Substitutions in an antibody Fv directed against HspQ

The target is the gammaproteobacterial heat shock protein HspQ: MTDTIKARFGIGEIVQHNLFGYRGVIVDADAGFQGDEGWYNKNAPGNPSKSQPWYHLLVHGSVHHAYAAEINLVKDDTSDPVEHPELDYFFDTFIDGMYHRRRYSN

The starting Fv is: VH: QVQLQESGAGLVKPSETLSLTCGVAGGSIKTAFHSWIRQPPGKGLEWIGEISVIRPARYNPSLKSRVTISVDTSKSQFSLKLSSVTAADTAVYYCARTGVRQPGFPYEDYWGQGTLVTVSS VL: DIQMTQSPSILSASVGDRVTITCRASQSISNYLAWYQQKPGKAPTLVIYDATKLASGVPSRFSGTESGTEFTLTISSLQPDDFATYYCQQYYSPPYTFGQGTKLEIK

The predicted pose of the binder on its target:
């Protein structure tokens, strides 16, 4: 078993979804898919591998979260901030196109 | 496919703590938001709070001093504790789940069947 | 807290009627509004999400509209299965408040 899966993105990075075009900021990452089969079949078109990093996002311009496979994400080159009502819960500064998180308990 | 089931005592004495557990079958606790909603007999719905594994629970301010919601990922369960109950806390208590969603796809949620908790001396 | 004011409280109608239920938010909630149907002794079930979109498996006779802070649920031709209590809920900002409900009764 490899004990290393290298994620391309980190918490606080802004990304764009390459199929749906939305922008979001990463608030958590999983080494592999952590959802259920029903969700995957309805919400993961193109059947992205479950064996890659999957990211929790705050979706720009909405109240929603998203859960997306790494293959479906690209870096957001605009450096524009994200608008989301939960943003201040996760982060307290925005520097050079990246959010810096405050600690919180799970 | 996802199923939720409330469990716990149906009768609680005044001033004591109401305690309920919601078991989640067929779905991952990590990728969802789980909530408690209550409905007094013959009355409307009241949102109590929600929890996920990525951030602390959020509560209705009207109940915040008395309510705790917690999650046990190893047992696929989440729970509600409501302290210092009175007759006004008599209600059907529902647990509910909303999965994280992909923008552009249908929004779906799941509810348990509900369990009546009566506060009576 | 965002108050959701729902009207009417009770609506009497016959099979085949067109009915409309209204929900007004005390502030802007964008389109983050759901409609639920609840039958006696059962949990609520989602009818409309994002103000105007039908939930999975919901008949096309149900529709939702939004205009500013005013939201409507319309049933274009009532069927026997539609007699129930309906609630709106906002999910823009916690607490995610419900309207007080509309009981849709057979005339």
């Amino acid at each position: 078993m490899t004990d290393t899966i290298k994620a391309r993105f980190g918490i606080g990075e802004i990304v764009q979804h390459n199929l749906f075009g939305y922008r979001g900021v990463i608030v958590d990452a999983d080494a592999g898919f952590q959802g259920d089969e029903g969700w995957y079949n309805k919400n993961a078109p193109g059947n992205p591998s479950k064996s890659q990093p999957w990211y929790h996002l705050l979706v720009h311009g909405s109240v929603h979260h998203a859960y997306a496979a790494e293959i479906n994400l690209v870096k957001d080159d605009t450096s524009d901030p994200v608008e989301h009502p939960e943003l201040d819960y996760f982060f307290d500064t925005f520097i050079d196109g990246m959010y810096h998180r405050r600690r919180y308990s799970n | 496919q996802v199923q939720l089931q409330e469990s716990g005592a149906g009768l609680v004495k005044p001033s004591e703590t109401l305690s309920l557990t919601c078991g989640v079958a067929g779905g991952s606790i990590k990728t969802a938001f789980h909530s408690w909603i209550r409905q007094p007999p013959g009355k409307g719905l009241e949102w109590i709070g929600e929890i996920s594994v990525i951030r602390p629970a959020r509560y209705n301010p009207s109940l915040k001093s008395r309510v705790t919601i917690s999650v046990d990922t190893s047992k696929s369960q989440f729970s509600l504790k409501l302290s210092s109950v009175t007759a006004a806390d008599t209600a059907v208590y529902y647990c509910a789940r909303t999965g994280v969603r992909q923008p552009g796809f249908p929004y779906e949620d799941y509810w348990g069947q509900g369990t009546l908790v009566t506060v009576s001396s | 807290d965002i108050q959701m004011t729902q009207s009417p409280s009770i609506l009497s109608a016959s099979v085949g009627d067109r009915v409309t239920i209204t929900c007004r938010a005390s502030q802007s909630i964008s389109n983050y509004l759901a409609w639920y149907q609840q039958k006696p002794g059962k949990a609520p079930t989602l009818v409309i999400y994002d103000a105007t979109k039908l939930a999975s498996g919901v008949p096309s006779r149900f529709s939702g509209t939004e205009s500013g802070t005013e939201f409507t649920l319309t049933i274009s031709s009532l069927q026997p299965d539609d007699f129930a209590t309906y609630y709106c809920q906002q999910y823009y900002s916690p607490p995610y408040t419900f309207g007080q409900g509309t009981k849709l009764e057979i005339k």

Binder residues are marked HC (heavy chain) or LC (light chain), and all others belong to the target. Numbering is sequential along each chain. All structures and outcomes are predictions from a structural model, plausible but unverified by experiment.

The site includes an acidic stretch (Asp28, Asp30, Asp36), a helix bearing Trp39 and Lys42, a loop and strand from Val63 to Tyr67, and patches around Phe20 and Glu86. All three HC loops engage it, while the LC lies against His64 and its neighbors. Each mutant is compared with the template, the best design so far.

With HC Lys30 to Arg and HC Val53 to Pro, the mutant may well bind much more tightly than the starting Fv. HC Lys30 pairs only with target Asp30, whereas the arginine bridges Asp28 and Asp30, meets Gln34 and hydrogen-bonds to His56. Its broad guanidinium group plausibly suits the paired carboxylates, although HC Pro53 also gains contact with His56. Both substitutions enter the template.

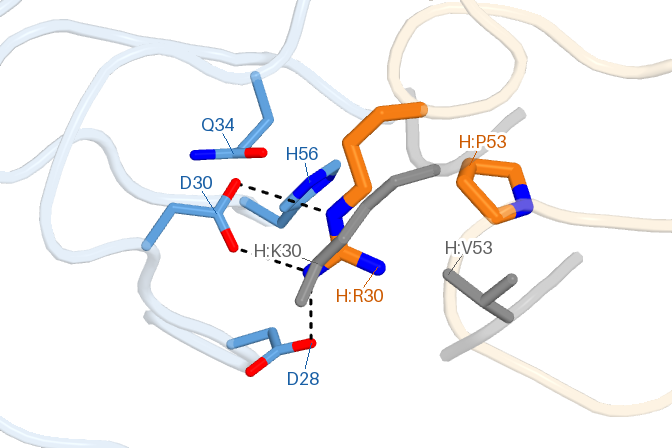
HC Lys30 to Arg and HC Val53 to Pro, with old side chains gray, new ones orange, and target Asp28, Asp30, Gln34 and His56 blue. In every panel, a dashed line is a polar contact in that particular model; only those that persist from model to model count as bonds in the text.

Combining HC Arg30 to Lys with LC Tyr91 to Ile makes predicted binding much weaker. The arginine holds two aspartates, while the tyrosine only grazes Val63 and His64. The mutant cannot be placed reliably on the target, so its contacts offer no explanation.

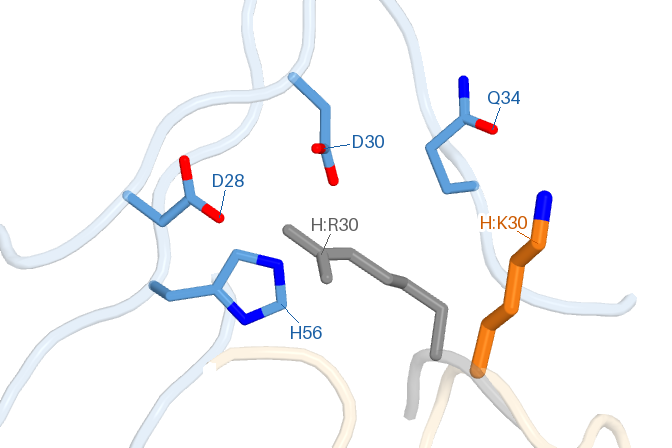
HC Arg30 to Lys beside target Asp28, Asp30, Gln34 and His56.

Taken together, HC Arg30 to Lys and HC Thr31 to Val appear to be roughly binding-neutral. The lysine loses both salt bridges but hydrogen-bonds to Gln34. The valine keeps Gly35 and Tyr67 and exchanges Asp36 and Trp39 for Gln34. These gains may offset the losses, and the template stands.

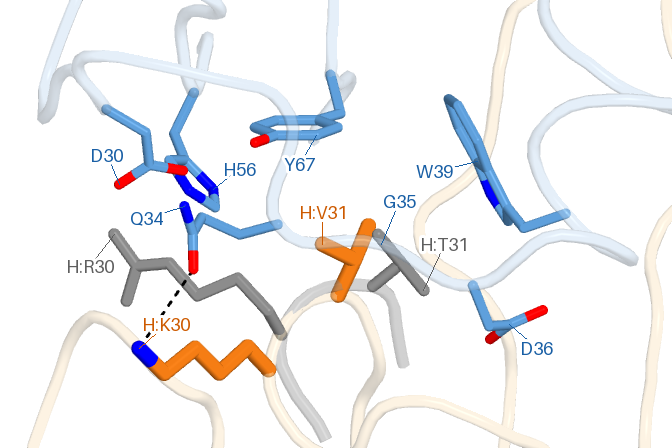
HC Thr31 to Val and HC Arg30 to Lys near target Asp30, Gln34 and Tyr67.

Under HC Arg30 to Lys and HC Phe33 to Gly, both in CDR-H1, the interface is expected to weaken. The lysine retains only Gln34, and glycine has no side chain to replace the ring against His65. Neighboring contacts with Gly35 and the Gln34 backbone also go, suggesting a looser loop.

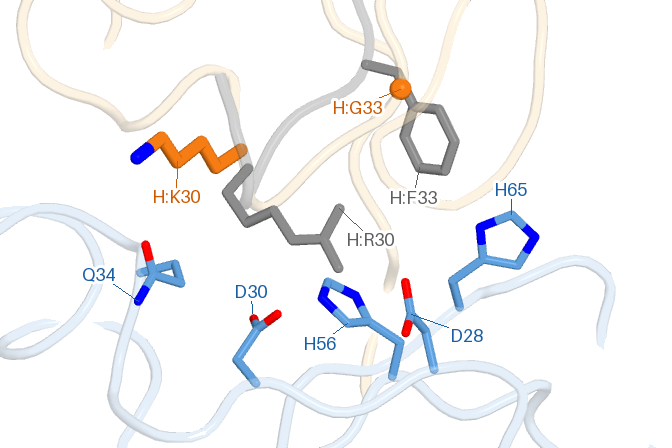
HC Arg30 to Lys and HC Phe33 to Gly near target Asp28, Asp30 and His65.

The CDR-H3 mutant with HC Arg101 to Gln and HC Phe105 to Gln may well bind about as tightly as the template. HC Gln101 replaces packing against His64 with a hydrogen bond, and HC Gln105 keeps Phe20 but loses Lys42 and Pro45. New polar contacts may balance the lost packing. Neither substitution is kept.

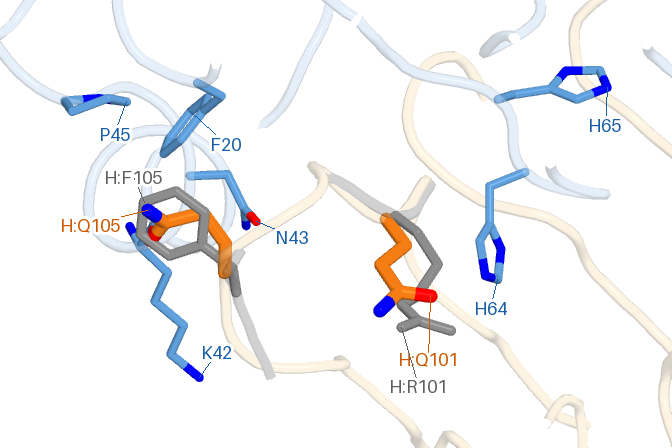
HC Phe105 to Gln and HC Arg101 to Gln near target Phe20, Lys42 and His64.

Pairing HC Arg55 to Phe with HC Pro103 to Val makes modelled binding much weaker. The phenylalanine, in CDR-H2, finds Val27, Leu58, His65 and Phe90 but gives up Tyr89 and the Glu86 salt bridge. The valine contacts Tyr22 and Val59 as the proline does. The lost charge pair is a likely cause, though a more flexible CDR-H3 could contribute.

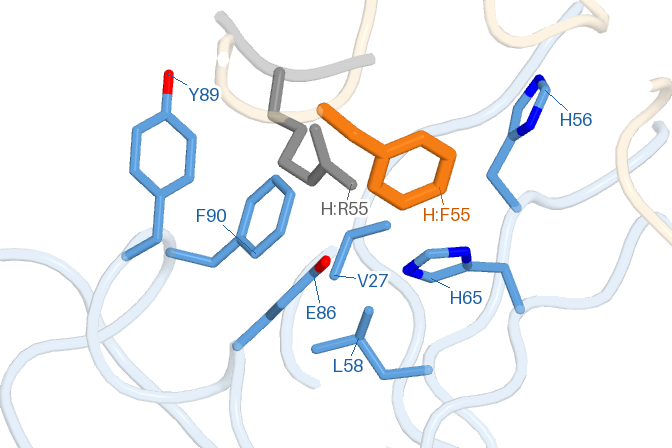
HC Arg55 to Phe among target Val27, Glu86, Tyr89 and Phe90.

As a set, HC Pro56 to Ser, HC Arg101 to Lys and HC Tyr110 to Arg appear to disfavor binding strongly. The first two preserve contact with Tyr89 and His64, respectively. HC Arg110, however, puts a positive charge near Lys42, which the tyrosine only brushes, and HC Arg55 loses its Glu86 salt bridge. Both changes suggest an electrostatic cost.

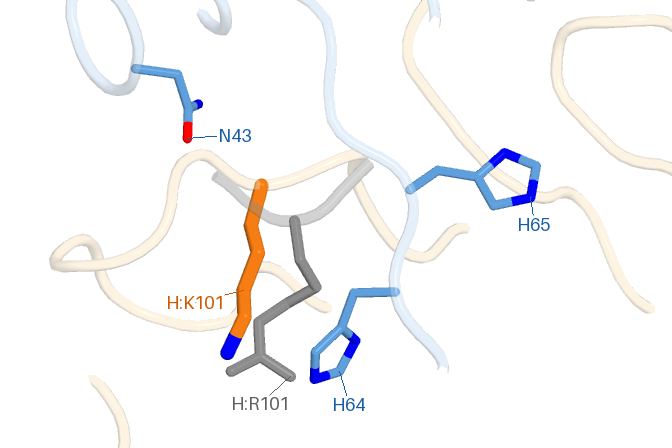
HC Arg101 to Lys beside target Asn43, His64 and His65.

With HC Arg30 to Lys and HC Glu108 to Asp, the interface is predicted to become weaker. The shorter acid still pairs with Lys42, but the lysine reaches only Gln34. The missing bridges to target Asp28 and Asp30 are the likelier explanation.

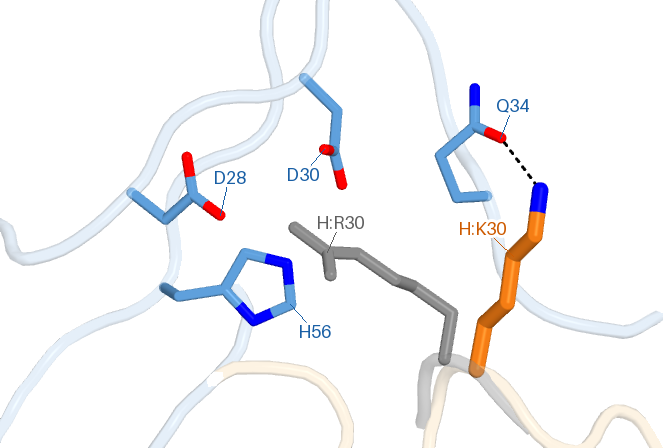
HC Arg30 to Lys with target Asp28, Asp30, Gln34 and His56.

A mutant carrying HC Ser28 to Tyr, HC Arg30 to Asn and HC Ile54 to Val may well bind far less tightly than the template. The tyrosine lies along Gln34 to Asp36 without the serine's hydrogen bonds, and the neutral asparagine forms no salt bridges. The smaller valine keeps His56 and Phe90 but loses Val27, Asp28 and His65. Any of these losses could matter.

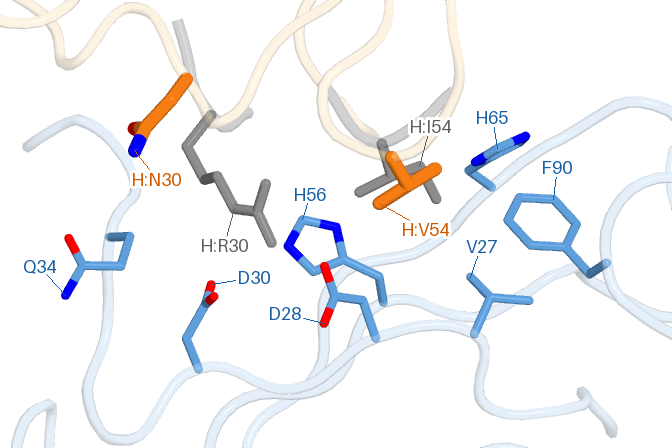
HC Ile54 to Val and HC Arg30 to Asn near target Asp28, Asp30, His56 and Phe90.

Changing HC Val100 to Tyr and HC Glu108 to Tyr makes computed binding much weaker. In the template, the valine sits against His65 and Ala66 with its backbone bonded to Trp39, and the glutamate pairs with Lys42. Two large rings may crowd CDR-H3, but the mutant has no dependable bound structure to confirm this.

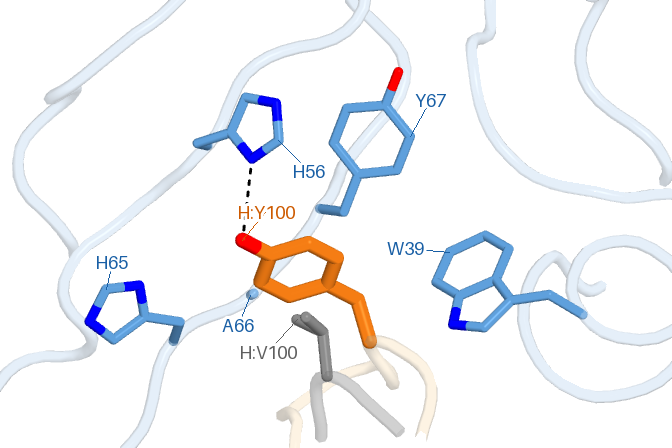
HC Val100 to Tyr among target Trp39, His65, Ala66 and Tyr67.

Taken together, HC Pro56 to Gly, HC Gly99 to Asp and HC Tyr110 to Asp appear to favor binding. HC Asp99 gains packing against Trp39 but approaches the like charge of Asp36. HC Gly56 loses Tyr89, and HC Asp110 makes no lasting contact. The contacts do not readily explain the gain. All three substitutions join the template.

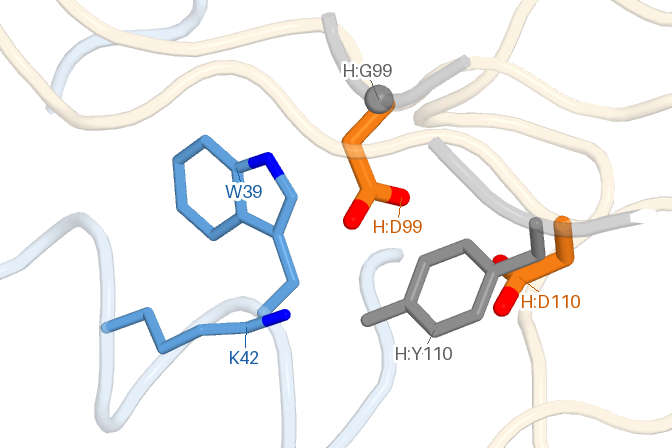
HC Gly99 to Asp and HC Tyr110 to Asp near target Trp39 and Lys42.

Under HC Arg30 to Asn and LC Tyr32 to Met, the interface is expected to become much weaker. The methionine covers Val63 and His64 as the tyrosine does, while the asparagine retains only Gln34. This again suggests that the acidic stretch prefers a positive partner.

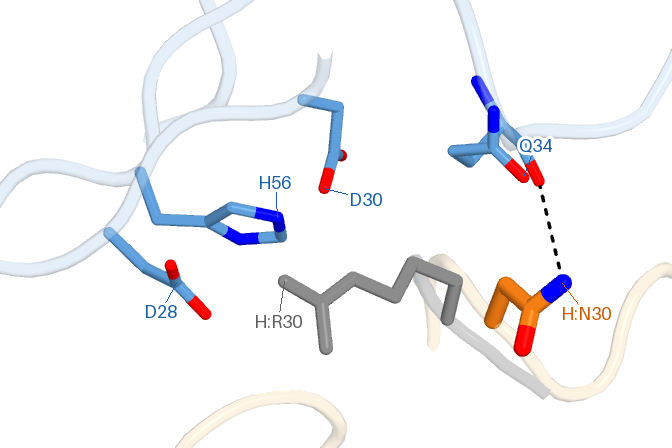
HC Arg30 to Asn beside target Asp28, Asp30, Gln34 and His56.

With HC Gly27 to Tyr, HC Val100 to Met and HC Gln102 to Tyr, the mutant may well bind much less tightly. The tyrosines add packing against Asp36 and Pro45, respectively, but the glutamine's hydrogen bond to Tyr22 disappears. The methionine only grazes His65 and loses the backbone bond to Trp39, so a compact side chain may fit better here.

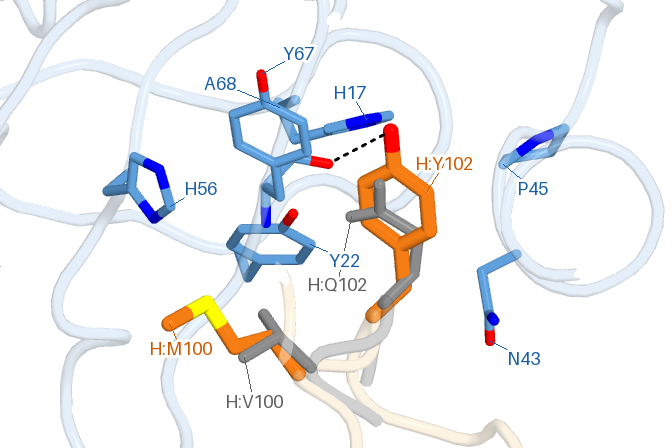
HC Gln102 to Tyr and HC Val100 to Met near target Tyr22, Asn43, Pro45 and Tyr67.

Combining HC Arg30 to Lys, HC Thr31 to Val and HC Phe33 to Pro makes predicted binding weaker. The lysine again lacks salt bridges, the valine adds Gln34, and the proline loses His65. Because the first two substitutions are about neutral on an earlier template, replacing the phenylalanine is the probable cost.

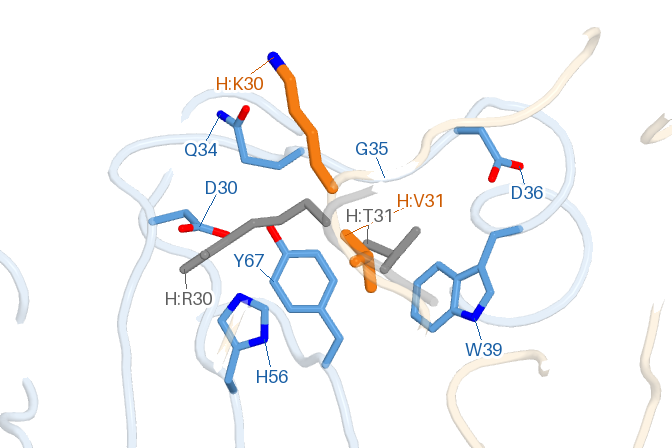
HC Thr31 to Val and HC Arg30 to Lys with target Asp30, Gln34, Gly35 and Tyr67.

As a pair, HC Pro53 to Val and HC Glu108 to Asp appear to favor binding. Neither residue at HC 53 holds a steady contact here, and HC Asp108 gives up the Lys42 salt bridge. Elsewhere, HC Arg30, HC Arg55 and HC Val100 gain packing against Asp30, Phe90 and Trp39, respectively, while some His56 and His65 contacts go. The benefit may therefore be indirect. Both substitutions are carried forward.

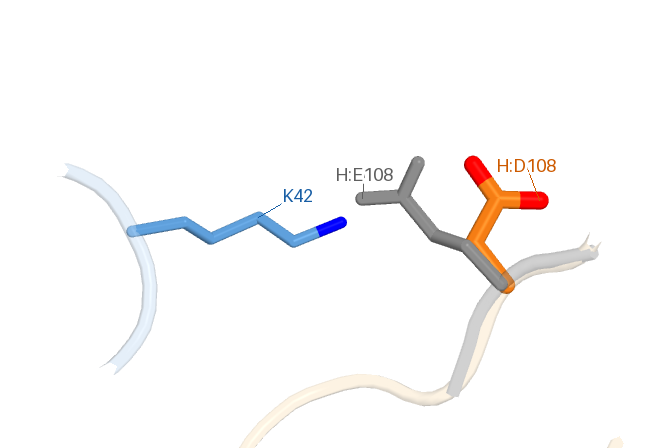
HC Glu108 to Asp beside target Lys42.

With HC Ser28 to Asn and HC Arg97 to Lys, the interface is predicted to weaken greatly. The asparagine keeps the bond to the Gln34 backbone but loses the serine's contacts with Asp36. The lysine still pairs with Asp36, though perhaps less well than arginine. A poorer hold on this aspartate is a possible cause.

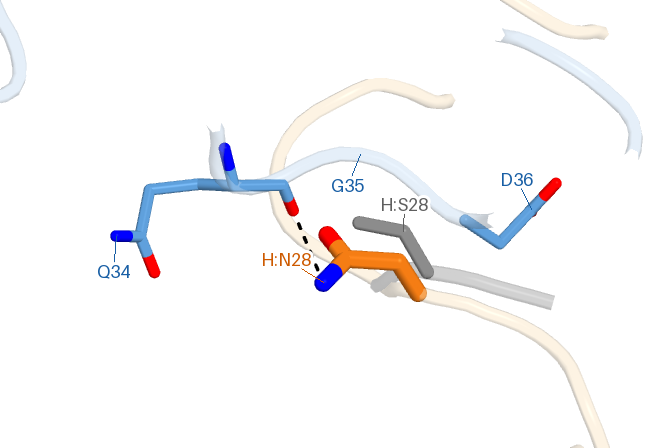
HC Ser28 to Asn beside target Gln34, Gly35 and Asp36.

The mutant with HC Phe105 to Arg and LC Tyr91 to Thr may well bind about as tightly as the template. The arginine keeps Phe20 and trades the ring's other packing for a hydrogen bond to the Lys42 backbone, while the threonine loses His64. Contacts gained elsewhere with Tyr22 and Val59 may compensate. The template is unchanged.

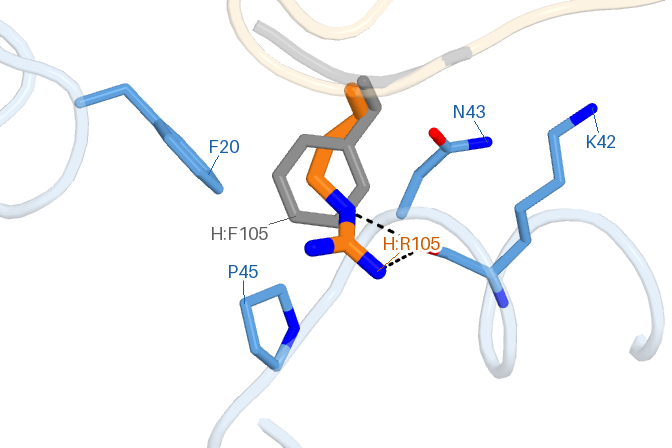
HC Phe105 to Arg among target Phe20, Lys42, Asn43 and Pro45.

Together, HC Thr31 to Val and HC Asp99 to Pro appear to be roughly binding-neutral. The valine keeps Gly35 and Tyr67 and adds Gln34. The proline removes the like charge near Asp36 but also most of the contact with Trp39, effects that may cancel. Neither is adopted.

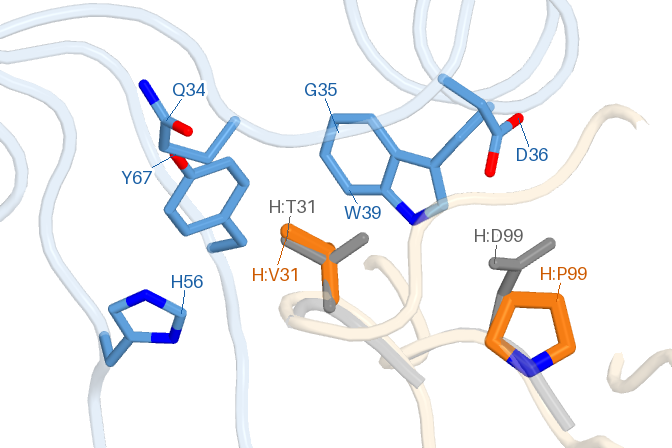
HC Thr31 to Val and HC Asp99 to Pro near target Gln34, Asp36, Trp39 and Tyr67.

The best design overall is: VH: QVQLQESGAGLVKPSETLSLTCGVAGGSIRTAFHSWIRQPPGKGLEWIGEISVIRGARYNPSLKSRVTISVDTSKSQFSLKLSSVTAADTAVYYCARTDVRQPGFPYDDDWGQGTLVTVSS VL: DIQMTQSPSILSASVGDRVTITCRASQSISNYLAWYQQKPGKAPTLVIYDATKLASGVPSRFSGTESGTEFTLTISSLQPDDFATYYCQQYYSPPYTFGQGTKLEIK

It differs from the starting Fv by HC Lys30 to Arg, HC Pro56 to Gly, HC Gly99 to Asp, HC Glu108 to Asp and HC Tyr110 to Asp, and is predicted to bind much more strongly.

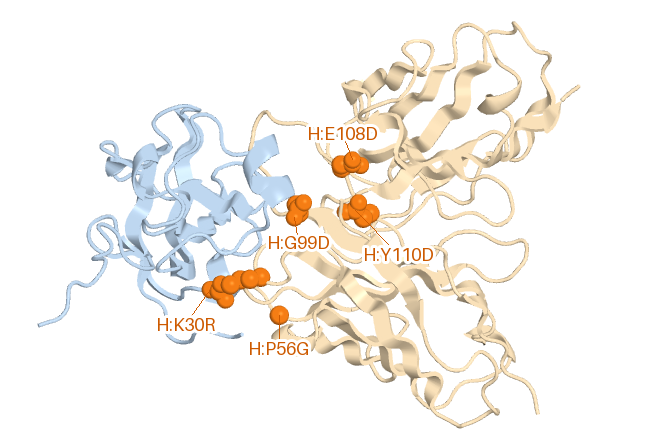
The final complex, with the target pale blue, the binder pale orange and side chains that differ from the start as orange spheres.

Every mutant combines substitutions, so preferences at single positions are inferences. The predictions favor arginines facing the target's acids: HC Arg30 at Asp28 and Asp30, HC Arg55 at Glu86, and HC Arg97 at Asp36. They also favor a small hydrogen-bonding serine at HC 28, an aromatic ring at HC 33 against His65, isoleucine at HC 54 against His56 and Phe90, and a compact valine at HC 100 beside Trp39. HC 31, HC 99, HC 101 and HC 105 seem more tolerant, and the best design has aspartates at HC 108 and HC 110. The predictions argue against asparagine, and usually lysine, at HC 30, loss of the charge at HC 55, bulky side chains at HC 100, and a positive charge at HC 110 next to target Lys42.